The target, a viral A-type inclusion protein from Sphingobacteriaceae: MKIKLNYFLSIVSIITIILPSCRHEVDYKIVREDVIMQHDKLMADDEKLMHHKMQLDTLALSLGKLKVQQPALDTAKVHQEITAINNKLNAASDKMSNWMQQFKTDADGKSNAQAVAYFGAEKVKVTRLDSIYRNLLKESSAYLEKFNVKDDTATHKHQH

The starting design, a 64-residue minibinder: MSDEYEEGIKILERLKKKANDKSSKFIKQILSLARARADRGDGSNSSPILILYIRRLLRYIAKQ

Co-folded model of the target and the binder:
């Protein structure tokens, strides 16, 4: 069997024919609902993110008082670190707003297959936002804990 | 059935009429998202998510 290229092309052709046929059976409304449901769950994390931003802003305003109690505290460095985190939080919030403004809930002018493709692509975008939010909530929570600022909105427990 | 949901929608419609172009477009998208949930007919739990959308809208307007 020295003609491996012919077998490879045949295998790829069979796979491509089978896979598209299976995907054509999905109603676009199911895919749209999945996008909306994921976004709605992400909105709770959006509230937590804004709460962490408020706590970081409060911490930044309190650094003068903290330095009296902790004279070795490098308040300029802490302020820079808070600013860097806040810039990331603001960028994530802007990405959420941009997505909400661009997302189209209707399928007007689209076939079912075109609508499935559209909402599938939007699912990828919301999944990326979800990952960004989870990472920033972890980062901001860890930073706040260094100063004994409790994050009552963070639920790390497996009891959900 | 959800009076709170319908009041939220009315408030958003009034804000849309008074908002600048950018905020008005954002309110339109929020209304579209809220209505897509309500049209499922799965129940009256659209009010909690609408509150989150309104809070985000208010933060957006405050930044403009």
């Amino acid at each position: 069997m020295k003609i491996k290229l012919n077998y490879f092309l045949s295998i790829v052709s069979i796979i491509t024919i089978i896979l598209p046929s299976c995907r054509h059976e999905v109603d676009y409304k199911i895919v749209r609902e999945d996008v909306i449901m994921q976004h709605d769950k992400l909105m709770a994390d959006d509230e937590k993110l804004m709460h962490h931003k408020m706590q970081l802003d409060t911490l930044a305003l309190s650094l003068g008082k903290l330095k009296v109690q902790q004279p070795a505290l490098d308040t300029a460095k802490v302020h820079q670190e808070i600013t860097a985190i806040n810039n990331k939080l603001n960028a994530a919030s802007d990405k959420m707003s941009n997505w909400m403004q661009q997302f189209k809930t209707d399928a007007d002018g689209k076939s079912n297959a075109q609508a499935v493709a559209y909402f599938g692509a939007e699912k990828v975008k919301v999944t990326r936002l979800d990952s960004i939010y989870r990472n920033l909530l972890k980062e901001s929570s860890a930073y706040l804990e260094k100063f004994n600022v409790k994050d009552d909105t963070a639920t790390h427990k497996h009891q959900h | 059935m959800s009076d709170e949901y319908e009041e939220g929608i009315k408030i958003l419609e009034r804000l849309k009429k008074k908002a600048n172009d950018k905020s008005s477009k954002f309110i339109k998208q929020i209304l579209s998202l809220a209505r897509a949930r309500a049209d499922r007919g799965d129940g009256s739990n659209s009010s909690p998510i609408l509150i989150l959308y309104i809070r985000r809208l208010l933060r957006y307007i405050a930044k403009q």

The site is mostly helical. Target Met43, Met96 and Met100 offer nonpolar surface, flanked by the acidic Glu33, Asp40, Asp46, Glu47 and Asp94 and by a loop carrying Phe103 and Thr105. The binder meets it with its second and third helices. Every structure and binding effect here is computed, not measured.

Q: What does K22E/L33V/L52F/R55L do to the starting design?

A: Predicted affinity decreases, and the candidate has no reliable pose. Binder Leu33 originally rests on target Phe103 and Thr105, Leu52 on target Met43 and Glu47, and Arg55 pairs with that glutamate. Leucine cannot form this salt bridge, but any of the edits could be responsible.

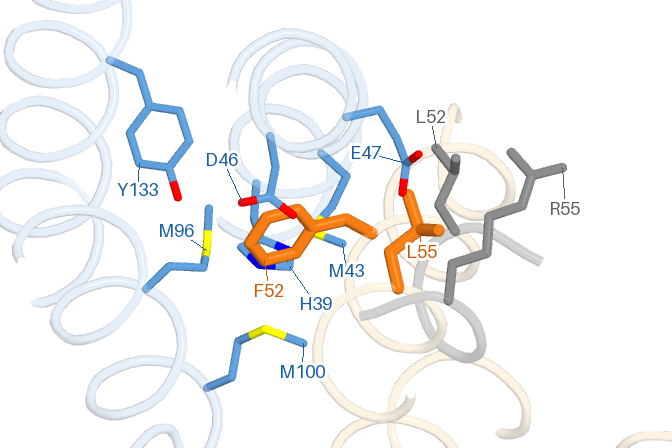
L52F/R55L overlaid on the earlier pose near target Met43 and Glu47, with old side chains gray, new ones orange and target residues blue. Here and below, any dashes link polar atoms that lie close in one sampled model; only those that persist from model to model count as bonds in the text.

Q: How does S32D/L33F fare?

A: Predicted affinity is far higher, and both edits carry forward. Binder Asp32 touches target Thr105, as serine did. Binder Phe33 keeps leucine's contacts and also reaches target Ile36, His39 and Trp99. The larger ring probably fills this largely aromatic patch better, though neither edit is tested alone.

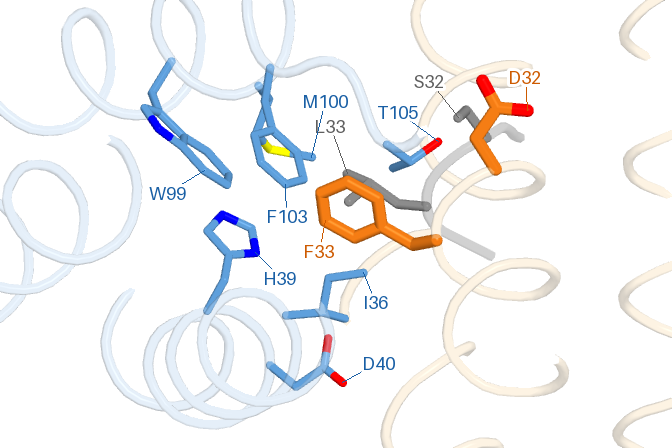
S32D/L33F beside target Ile36, His39, Trp99, Phe103 and Thr105.

Q: What about D39E/R56T?

A: It is inferior by the score to the best design so far. Binder Glu39 preserves aspartate's salt bridge to target Arg32. Binder Arg56, however, packed against target Met43 and Met96, paired with Asp46 and hydrogen-bonded to Ser93 and Ser97. Threonine reaches only Met43, so it is probably too short.

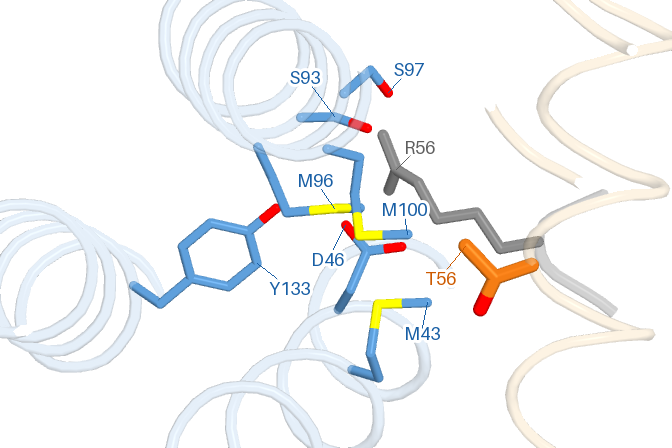
R56T with target Met43, Asp46, Ser93, Met96 and Ser97.

Q: What happens with R37M/L52F?

A: Predicted affinity decreases sharply, and no pose can be trusted. Methionine cannot replace binder Arg37's salt bridge to target Asp40. Phenylalanine may also crowd the space binder Leu52 occupies against target Met43, Ala44 and Glu47. Both candidates containing L52F lose their pose, but both also remove a salt bridge.

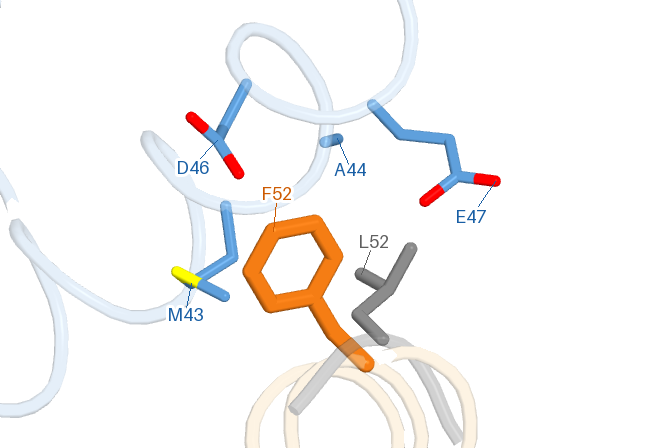
L52F overlaid on the earlier pose beside target Met43, Ala44 and Glu47.

Q: Where does F26L/R56Y lead?

A: Predicted affinity increases, making this the best design so far. Binder Leu26 stays on target Met100. Binder Tyr56 gives up arginine's salt bridge but packs against target Met43, Asp46, Met96 and Met100, and hydrogen-bonds to the backbone of target Ser97. A broad ring plausibly suits these flexible methionines, although the edits share the credit.

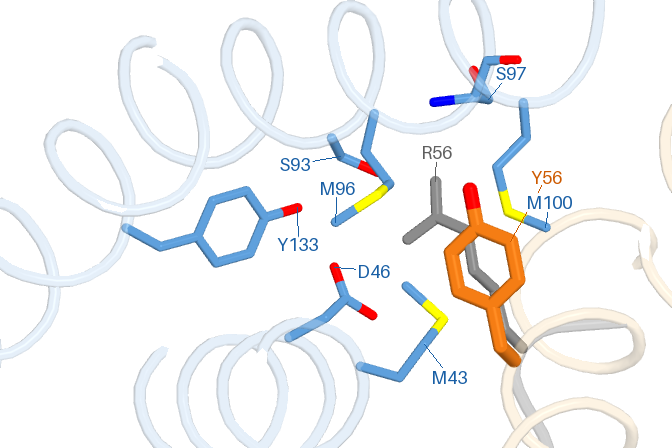
R56Y among target Met43, Asp46, Met96, Ser97 and Met100.

Q: And Y56M/Y60Q?

A: Predicted affinity is lower. Binder Met56 retains target Met43 and Met100 but loses Asp46, Met96 and the backbone hydrogen bond. Binder Gln60 still touches target Ser97, without tyrosine's hydrogen bond to target Gln101. The slimmer side chains seem to cover this surface less well.

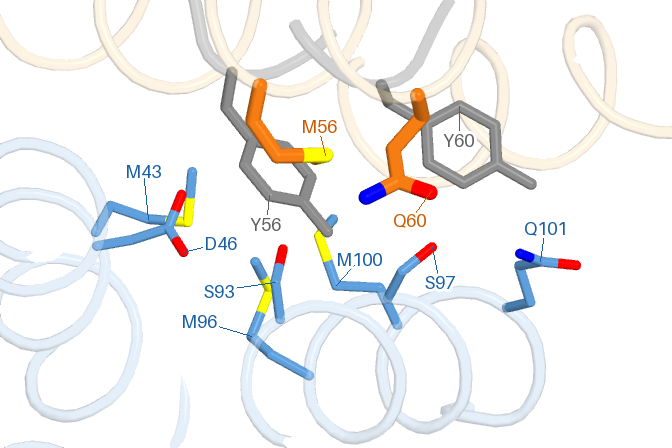
Y56M/Y60Q with target Met43, Met96, Ser97, Met100 and Gln101.

Q: How does L52A/Y60I compare?

A: The candidate is inferior by the score. Binder Ala52 keeps target Met43 but no longer reaches Ala44 or Glu47. Binder Ile60 only grazes target Ser93, where tyrosine engaged Ser97 and Gln101. Binder Arg59 also loses its pairing with target Glu47. Thinner packing is a likely cause.

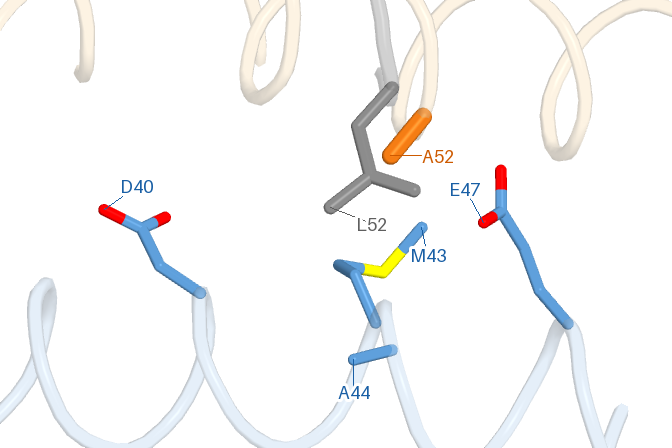
L52A beside target Met43, Ala44 and Glu47.

Q: What comes of K25D/A36Y?

A: Predicted affinity is about the same, and the edits are not kept. Binder Asp25 touches target Gln101, as lysine did. Binder Tyr36 covers target Arg32, Glu33, Ile36 and Thr105, far more than alanine did, and hydrogen-bonds to Glu33. Meanwhile binder Gln29 loses hydrogen bonds to the target backbone, perhaps cancelling the gain.

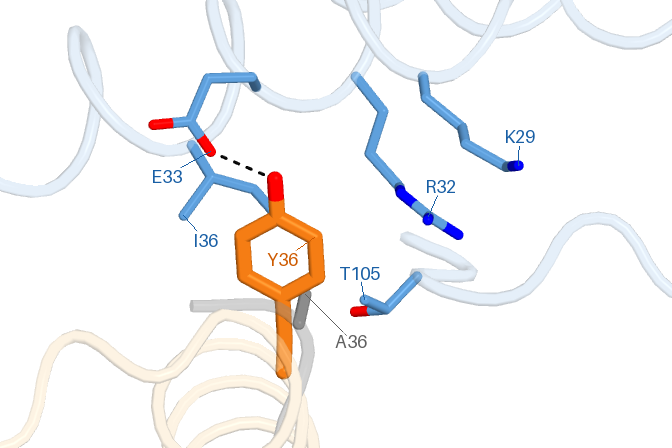
A36Y with target Arg32, Glu33, Ile36 and Thr105.

Q: What does K25D/D42R do?

A: Predicted affinity again holds roughly level, so the best design so far stays. In a binder loop, Arg42 replaces an aspartate close to target Glu33, turning a like-charge encounter into a salt bridge. Water may screen this pairing, and binder Tyr56 also loses touch with target Met100.

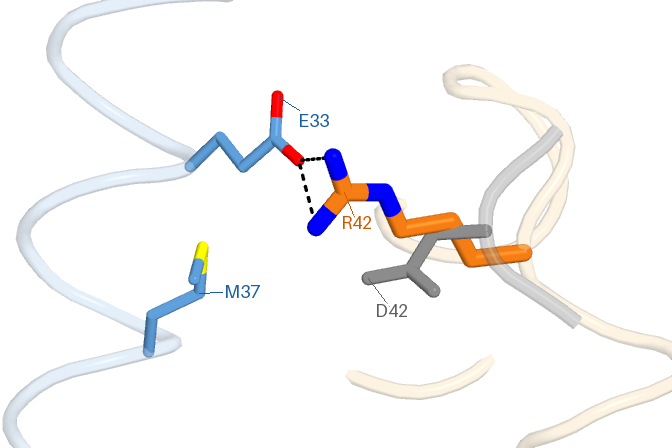
D42R near target Glu33 and Met37.

Q: How does I30P/F33Y/L52K/Y53D turn out?

A: Predicted affinity is far lower, with no dependable pose. Proline may disrupt the binder's second helix, Tyr33 brings a hydroxyl to a nonpolar patch, and Lys52 puts charge beside target Met43. Binder Asp53 replaces a tyrosine that hydrogen-bonded to target His39 and Asp40. These possible causes cannot be separated.

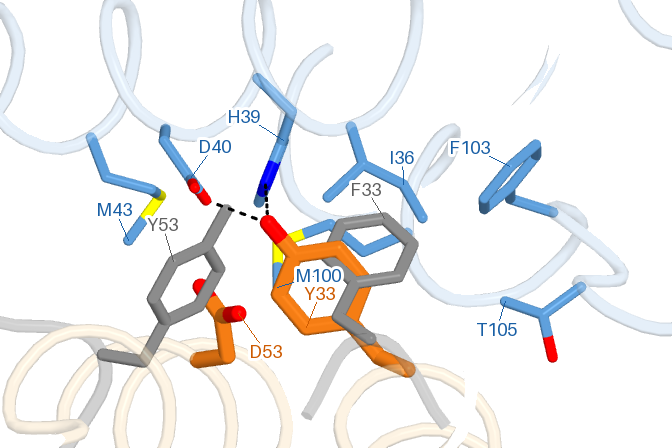
F33Y/Y53D with target Ile36, His39, Asp40, Met43 and Phe103.

Q: What about K25D/A36Y/L50A/Y53D?

A: It is superior by the score and becomes the best design so far. Binder Asp25 and Tyr36 repeat their earlier contacts, which brought no net gain, so the difference probably involves L50A, Y53D or both. Yet binder position 50 has no lasting target contact as leucine or alanine, and Asp53 trades tyrosine's packing and hydrogen bonds for a like charge near target Asp40. The contacts do not explain this result.

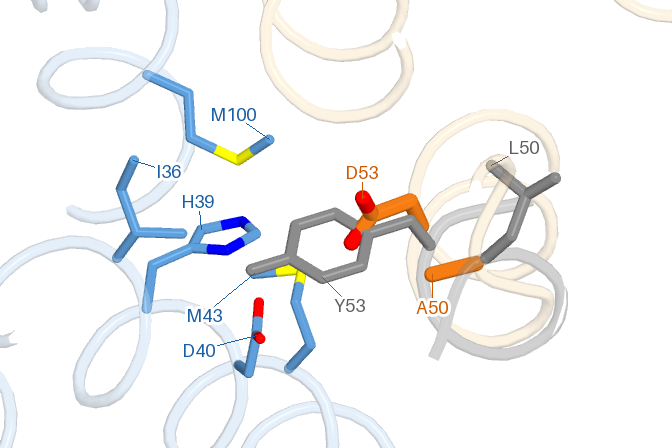
L50A/Y53D with target His39, Asp40, Met43 and Met100.

Q: What follows from Q29G/G43E/Y56F/K63R?

A: Predicted affinity decreases. Binder Gly29 gives up glutamine's contacts with target Phe103 and Thr105, while binder Glu43 stays clear of the target. Binder Phe56 preserves tyrosine's packing without its backbone hydrogen bonds. Binder Arg63 keeps lysine's salt bridge to target Asp94 and adds Asn90 and Ser93. No single culprit emerges.

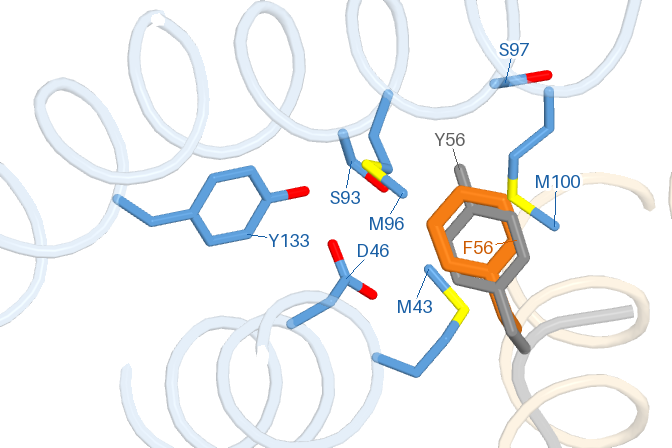
Y56F with target Met43, Ser93, Met96, Ser97 and Met100.

Q: How does D21K/S23T/I30M/Y56F fare?

A: Predicted affinity is essentially unchanged, and nothing carries forward. Binder positions 21 and 23 remain off the interface, and Met30 only brushes target Met100, as isoleucine did. Binder Phe56 again packs like tyrosine, suggesting that the ring matters more than its hydroxyl.

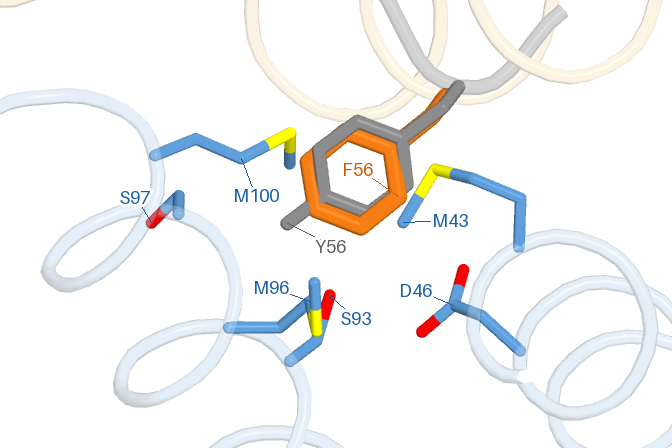
Y56F beside target Met43, Asp46, Met96 and Met100.

Q: What happens with L26E/R55L?

A: Predicted affinity decreases steeply, and the pose becomes uncertain. Glutamate puts charge where binder Leu26 lay against target Met100, and removing binder Arg55 forfeits the salt bridge to target Glu47. Either could be costly.

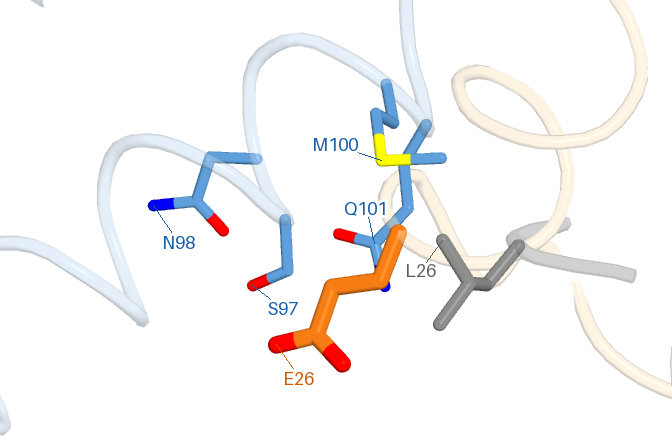
L26E overlaid on the earlier pose near target Met100 and Gln101.

Q: And F33I/K63R?

A: Predicted affinity is lower. Binder Ile33 touches only target His39, losing the ring's contacts with Ile36, Trp99 and Phe103. Binder Arg63 still pairs with target Asp94 and adds a hydrogen bond to Ser93. Lost packing looks like the cause, but the edits are not separated.

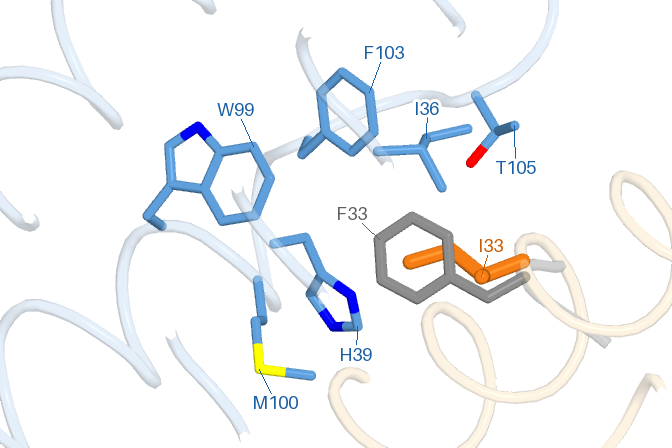
F33I with target Ile36, His39, Trp99 and Phe103.

Q: What does D21K/Q29G/F33I/Y56F do?

A: It is about level by the score and is not kept. Binder Lys21 stays off the target, Gly29 and Ile33 shed contacts, and Phe56 keeps its packing. New contacts from binder Ile30 to target Met100 and binder Asp32 to target Thr105 may compensate. So F33I is not always costly, and some suspicion shifts to K63R, present in both earlier losing candidates with Q29G or F33I.

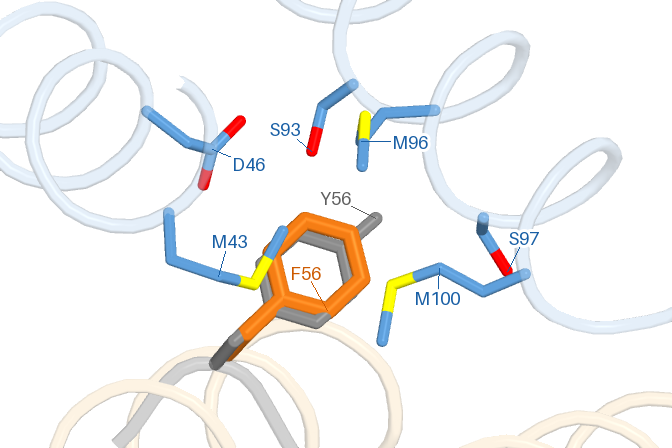
Y56F among target Met43, Met96, Ser97 and Met100.

The overall best design carries K25D/F26L/S32D/L33F/A36Y/L50A/Y53D/R56Y. Its modelled interface is confident, and its predicted affinity is far higher than the starting design's.

Its sequence is: MSDEYEEGIKILERLKKKANDKSSDLIKQILDFARYRADRGDGSNSSPIAILDIRYLLRYIAKQ

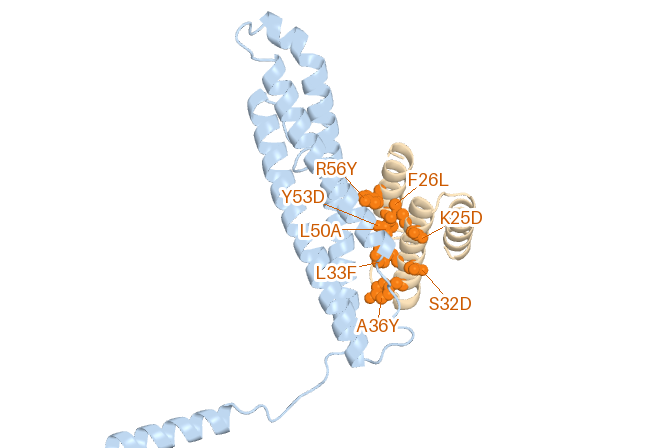
The final complex, with the target pale blue, the binder pale orange and side chains that differ from the start as orange spheres.

The predictions favor an aromatic ring at binder position 56, against target Met43, Met96 and Met100, with tyrosine and phenylalanine both serving. Phenylalanine at binder position 33 suits the patch around target Trp99 and Phe103, though isoleucine is tolerated in one combination. Binder Leu26 and Leu52 supply nonpolar packing, and binder Tyr60 reaches target Ser97 and Gln101.

Around that core, the favored design meets target acids with positive side chains: binder Arg37 with Asp40, Arg40 with Glu33, Arg55 with Glu47, Arg59 with Asp46 and Glu47, and Lys63 with Asp94. Extra contacts from binder Tyr36 or Arg42 bring no clear predicted gain, and binder Asp53 remains an unexplained exception to the charge pattern.

With the caveat that edits always come in groups, the predictions argue against removing binder Arg37 or Arg55, replacing Leu52 or Tyr60, or putting threonine or methionine at position 56. They also disfavor charge at binder position 26 and proline within the second helix.